Mutating a minibinder against a Bacteroidales DUF1018 protein

The surface that the binder covered on its target, a DUF1018 domain-containing protein from Bacteroidales, was a largely hydrophobic patch between helices, bordered by polar side chains and loops. The 64-residue binder met it mainly with helices 1 and 3.

Target sequence: MKQQVTNFGRFYSAFNKLTIHGERDDTRRQFVLQYTGGRTDSLKEITRSEYNALCVGIEALTGSHDELKRRRSIVLKLMQELDVDTTDWAQINDFCRHPRIAGQPFGKLTIDDLMALATKLRSIKRKGWQRKKDEPASATPQQHITYLINLAGNGMKS

Starting binder: MDILVFAKETYEKLKKQGMSDEEIYEKGVKDVEEAKKAAGGKDKKLLMNLKIFLVMLKVVILQN

Here is the predicted structure of the unmutated complex.
């Protein structure tokens, strides 16, 4: 006895929050195939049990990942404003590994860690604006990173 | 098997190891190709699940 689903509002509420480049219809079909065990790619053919599992799965992507994604984006923007090369994950991770910055790689930071790091980066930015004359205009990227680390250790409020 | 959960766990594991999003997706593609080769290409459900895994891994990556 299959209980049919007649209202798909819960699914679309979660699904529409997902970042998907192209192929939104194909992505929906793949989700439906997964949760029906390959039986169908049509949302209208889903059972109630399969539908509930599908919605829970997608909601988990948008719930906790939304907050983590937002906190990561805030920190990455602050790093970019401090002239850290945020297109290079090795540079991001090396910067974050410094004990004065975060003491661990960027990908390992929890939401609480990211919030604390954002506060530190804002303090560094404030000090760097005040002390911009102290850094040579010709500083290499490595010299700039060292300068930021020194600001992080000097009178920074955590 | 919950392929979305597996994709999320795979992403989180590899991110903790310091891999970039691009490296994670490329590893996923390589792992899928090896699984297809090992299976000999006859298991339609497995092949479908492998495609679904890559789709879901990309969705997971794009949310972060």
């Amino acid at each position: 006895m299959k209980q049919q689903v007649t209202n798909f509002g819960r699914f679309y509420s979660a699904f529409n929050k997902l970042t998907i480049h192209g192929e939104r219809d194909d992505t929906r079909r793949q989700f439906v195939l997964q949760y029906t065990g390959g039986r169908t790619d049509s949302l209208k053919e889903i059972t109630r049990s399969e539908y509930n599992a599908l919605c829970v799965g997608i909601e988990a992507l948008t719930g906790s990942h939304d907050e983590l994604k937002r906190r990561r984006s805030i920190v990455l923007k602050l790093m970019q404003e401090l002239d850290v090369d945020t297109t290079d994950w090795a540079q991001i991770n090396d910067f974050c590994r410094h004990p004065r910055i975060a003491g661990q790689p960027f990908g390992k930071l929890t939401i609480d860690d990211l919030m604390a790091l954002a506060t530190k980066l804002r303090s560094i930015k404030r000090k760097g604006w005040q002390r911009k004359k102290d850094e040579p205009a010709s500083a290499t990227p490595q010299q700039h990173i060292t300068y930021l680390i020194n600001l992080a250790g000097n009178g920074m409020k955590s | 098997m919950d392929i979305l959960v597996f994709a999320k766990e795979t992403y989180e594991k590899l991110k903790k190891q310091g891999m970039s999003d691009e490296e994670i997706y490329e590893k996923g593609v390589k792992d899928v190709e090896e699984a297809k080769k090992a299976a000999g290409g006859k298991d339609k459900k497995l092949l479908m699940n492998l495609k679904i895994f890559l789709v879901m891994l990309k969705v997971v990556i794009l949310q972060n």

All structures and outcomes here were computed, not measured in an assay. Each step mutated the running best, initially the starting binder, and was compared with it.

Swapping in L4I+K51L was predicted to leave a weaker binder. Binder L4, in helix 1, had rested against target F31, G57 and L61, and K51, in helix 3, against target Q30. The variant could not be placed reliably, so either the altered branching or the lost charge might have been responsible.

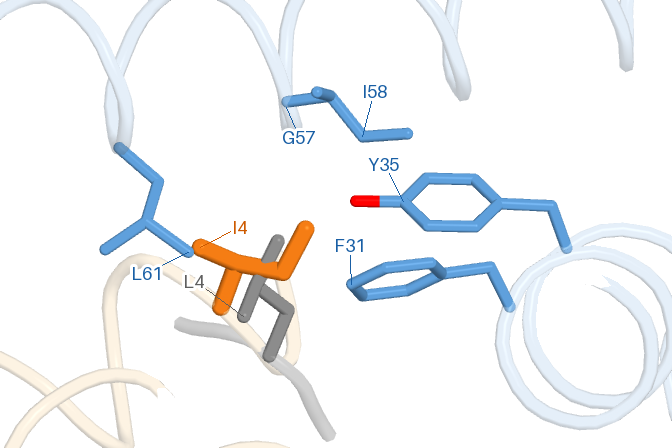
L4I near target F31, G57 and L61, with the old side chain gray, the new one orange and target residues blue. Here and below, any dashes link polar atoms that lie close in one sampled model; the text follows the consensus of the predictions, so the two can differ.

The V59F+N64M change seemed to hurt predicted binding badly. Binder V59, in helix 3, had nestled against target L18 and F31, while the terminal N64 hydrogen-bonded to target H65. No dependable pose emerged. Phenylalanine may have crowded its site, and methionine lacked the hydrogen-bonding amide.

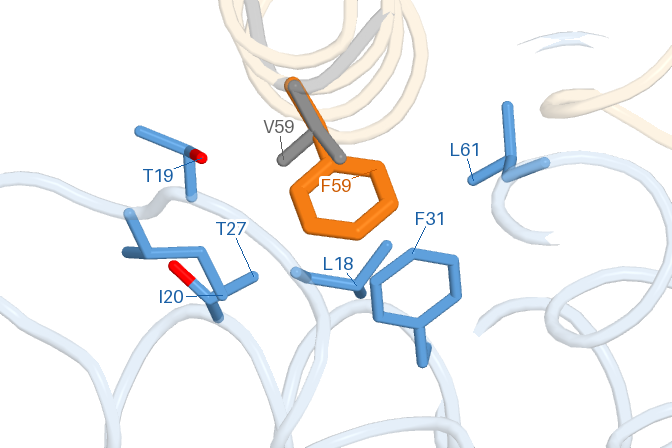
V59F, laid onto the earlier pose, near target L18 and F31.

Benchmarked against the running best, L4F+V55I ranked far lower for predicted binding. Both mutations enlarged hydrophobic contact residues: binder L4 by target F31, and V55, in helix 3, by target T27 and Q30. Crowding was plausible, but the pose was too uncertain to show it.

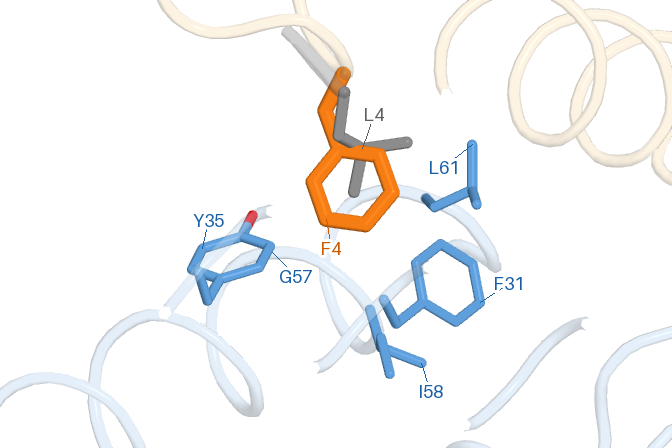
L4F, from the double mutant, near target F31, G57 and L61.

With L4F alone installed, the binder proved inferior in the prediction, again without a trustworthy pose. The site formed by target F31, G57 and L61 apparently suited leucine better than a rigid ring. The milder loss suggested that V55I had added to the previous one.

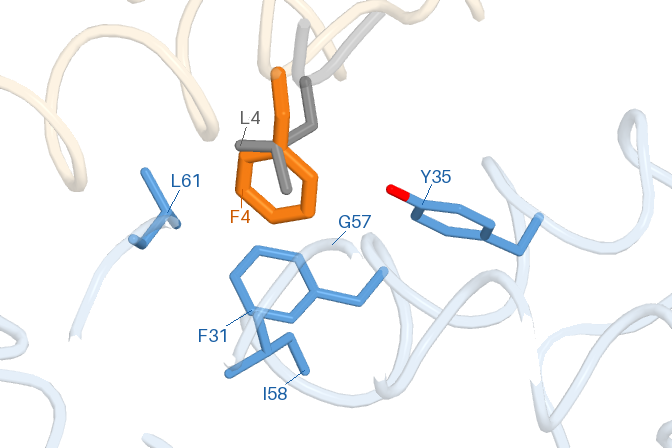
L4F alone, near target F31, G57 and L61.

Carrying D2E, the binder formed a predicted interaction that roughly matched the running best's. Binder D2, in the N-terminal loop, had grazed target Q34 and Y35, and glutamate grazed only Q34. Lengthening a peripheral acid apparently offered little, so the starting design stayed.

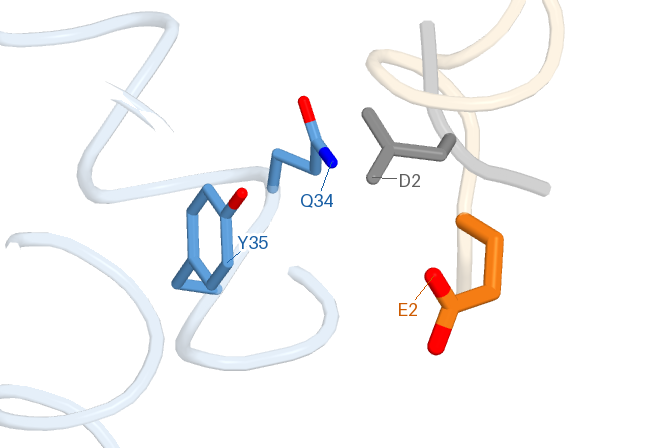
D2E beside target Q34 and Y35.

Swapping in D2N+M56L was predicted to give a stronger binder, which became the running best. Binder N2 lay against target Y35 and hydrogen-bonded to it and to the backbone of A53, plausibly because an amide can donate hydrogen bonds where a carboxylate cannot. L56, in helix 3, kept methionine's contacts with target F31 and Q34. The pose shifted: binder L4 gained target I58 and Y35, including a backbone hydrogen bond to the latter, while V55 lost target T27. Neither mutation could be credited alone.

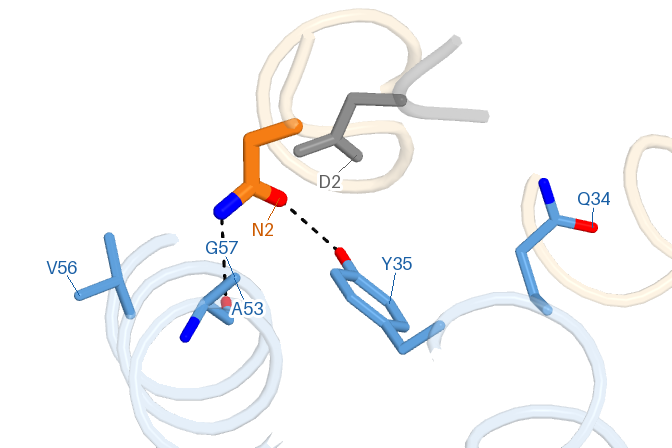
D2N near target Q34, Y35 and A53.

The N2H+V59L change seemed to hurt greatly in the model, which found no convincing pose. Histidine may not have reproduced binder N2's hydrogen bonds to target Y35 and A53. Leucine, like phenylalanine earlier, may have been too large for valine's place beside target L18 and F31.

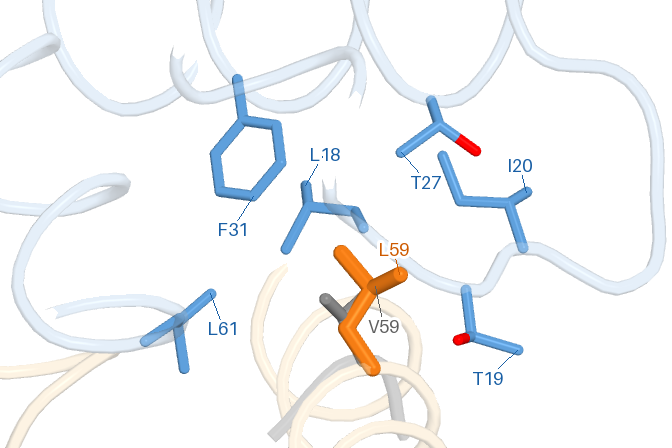
V59L near target L18 and F31.

Against the running best, L62Y ranked lower for predicted binding. Near the end of helix 3, binder L62 had touched target I20 and H21, whereas tyrosine touched T19 and H21. Binder K51 gained a salt bridge to target D26 and contact with Q30, and V55 regained target T27, but N2 lost its hydrogen bonds. The larger, more polar ring perhaps fitted this loop less well.

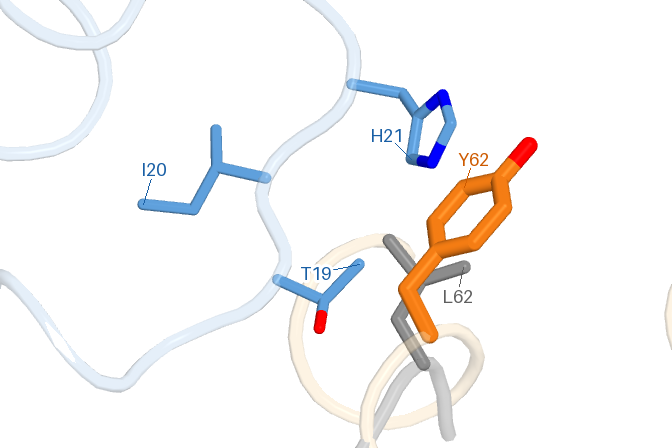
L62Y beside target T19, I20 and H21.

With K8L+L62S installed, the binder was predicted to be far inferior, and its placement was unclear. Binder K8, in helix 1, had leaned on target A60 and L61. Leucine removed its charge and reach, while serine at 62 probably gave up hydrophobic contact with target I20.

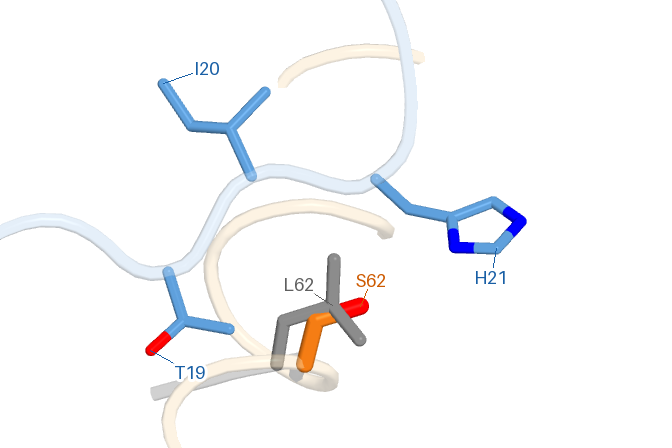
L62S, laid onto the earlier pose, near target I20 and H21.

Carrying N2D+K8M, the binder formed a weaker predicted interaction than the running best. Binder D2 hydrogen-bonded to target Q34 instead of Y35 and A53, and M8 kept target L61 but not A60. The pose moved, costing L4 its contacts with target Y35 and I58, while K51 and V55 made the same gains as with L62Y. Either mutation could have caused the decline.

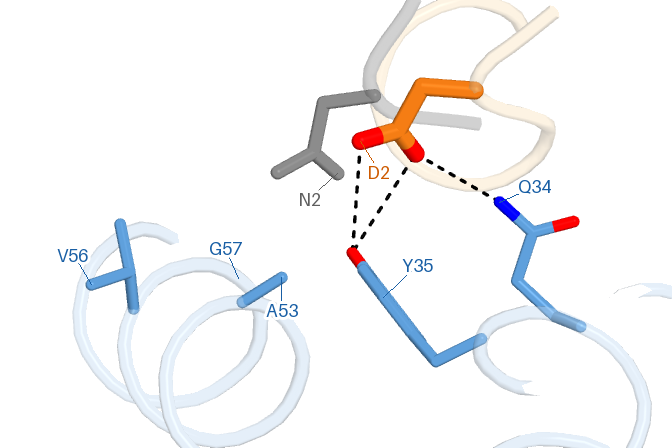
N2D near target Q34, Y35 and A53.

Swapping in M48R was predicted to strengthen binding, and it was carried forward. In helix 3, binder M48 had only brushed target G38, but arginine settled against it. A long side chain with a polar tip plausibly suited this glycine loop's accessible backbone. The pose shifted, with binder K51 reaching target D26 and Q30, V55 reaching T27, and N2 losing Y35 and A53. Those exchanges had also appeared in lower-ranked variants, so they alone did not explain the gain.

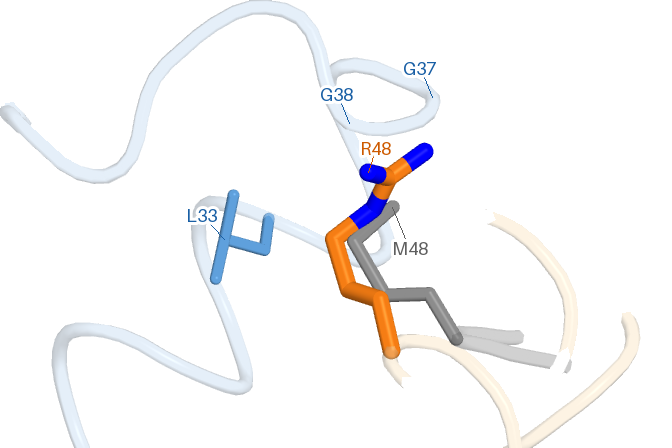
M48R near target L33, G37 and G38.

The I52M+L62F change seemed to hurt predicted binding severely, leaving no credible pose. Binder I52, in helix 3, had sat against target L33 and Q34, and L62 against target T19, I20 and H21. Flexible methionine may have fitted less snugly, or a ring at 62 may again have been awkward.

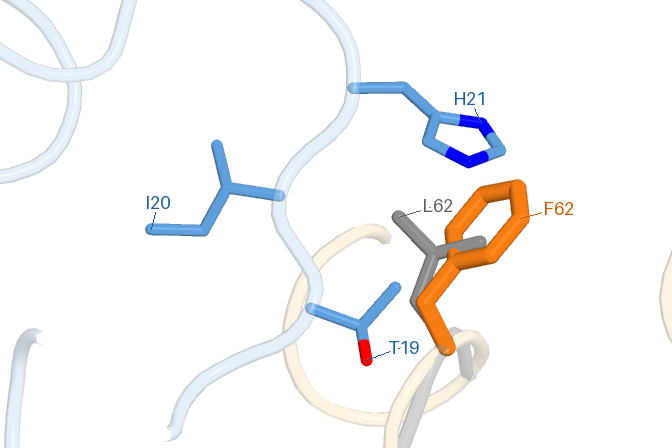
L62F, laid onto the earlier pose, near target T19, I20 and H21.

Benchmarked against the running best, M1E+Q63M ranked far lower for predicted binding, with an unresolved pose. Binder M1, at the N-terminus, had scarcely met target Q34. Q63, ending helix 3, had contacted target L18 and T19 and hydrogen-bonded to the T19 backbone. Losing that amide was a plausible cause, though the added acid could also have mattered.

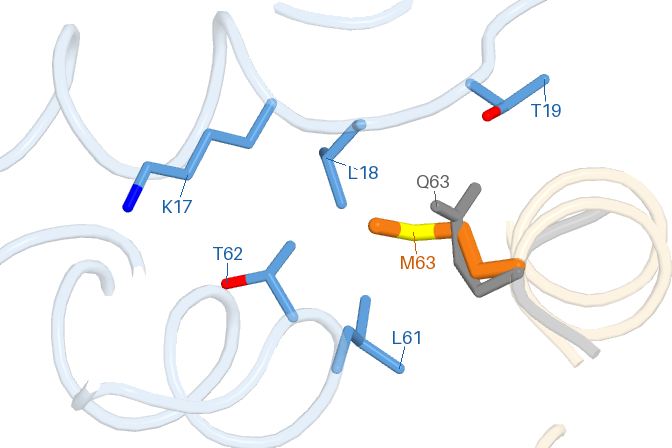
Q63M, laid onto the earlier pose, near target L18 and T19.

With K51E+L56I installed, the binder proved much inferior in the model and could not be positioned with confidence. Binder K51 had formed a salt bridge with target D26, which glutamate would be expected to repel. Isoleucine at 56 also moved the side-chain branch closer to the helix backbone, possibly spoiling the fit against target F31 and Q34.

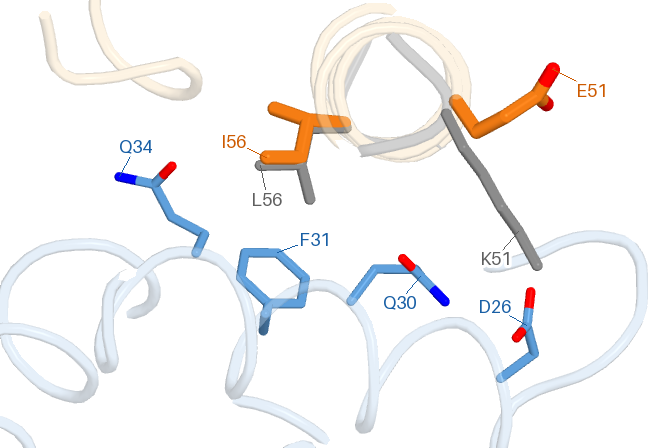
K51E+L56I, laid onto the earlier pose, near target D26, Q30, F31 and Q34.

Carrying M1P+I3M, the binder formed a stronger predicted interaction and became the running best. Binder P1 made a backbone hydrogen bond to target Q34, which M1 had only skimmed. M3, in helix 1, kept isoleucine's contact with Q34 and added its own backbone hydrogen bond to it. Proline may have steadied the terminus, or methionine eased its approach, but their effects were not separated.

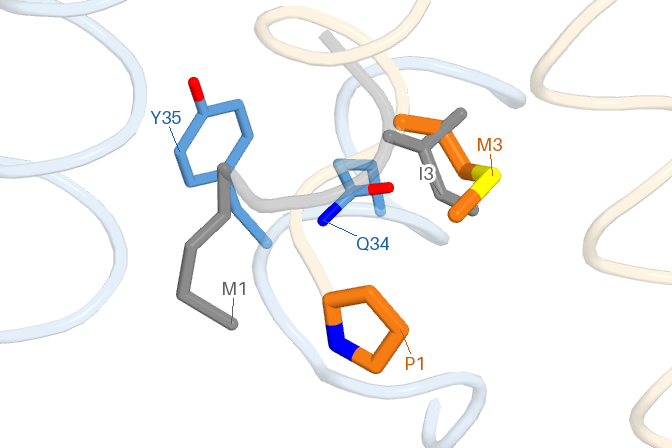
M1P+I3M beside target Q34 and Y35.

Swapping in N2L+L62R was predicted to leave a much weaker binder, with no reliable pose. Binder N2 by then only grazed target Q34 and Y35, and leucine removed its polarity. Arginine put a charge where L62 had lain against target T19, I20 and H21, perhaps the greater disruption.

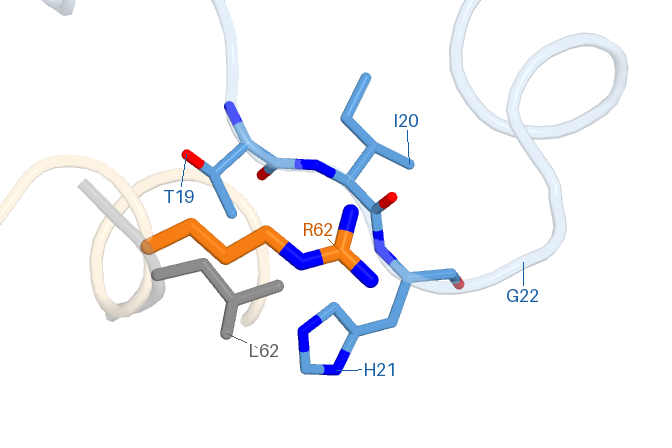
L62R, laid onto the earlier pose, near target T19, I20 and H21.

The best design overall combined M1P+D2N+I3M+M48R+M56L. It ranked far above the start for predicted binding and had a confidently modelled interface, in which binder R48 also hydrogen-bonded to the backbone of target G37.

Final binder: PNMLVFAKETYEKLKKQGMSDEEIYEKGVKDVEEAKKAAGGKDKKLLRNLKIFLVLLKVVILQN

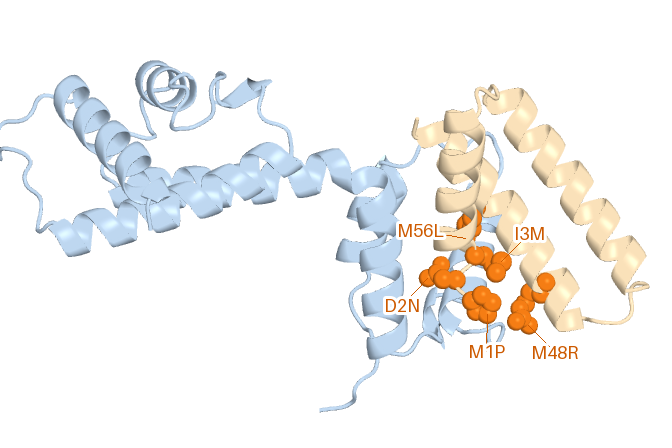
The final complex, with the target pale blue, the binder pale orange and side chains that differ from the start as orange spheres.

For this target, the predictions favored aliphatic binder residues at the center: L4, L56 and V59 around target F31, I52 against L33 and Q34, V55 against T27 and Q30, and L62 along the T19–H21 loop. At the rim they favored R48 by target G37 and G38, K51 opposite D26, K8 against L61, Q63 bonding to the T19 backbone, and an N-terminus with P1, N2 and M3 whose backbone engaged Q34.

They disfavored aromatic rings at binder positions 4 and 62. More tentatively, since these mutations came only in pairs, they argued against enlarging V55 or V59, putting serine or arginine at 62, and giving up the charge of K51 or the amide of Q63.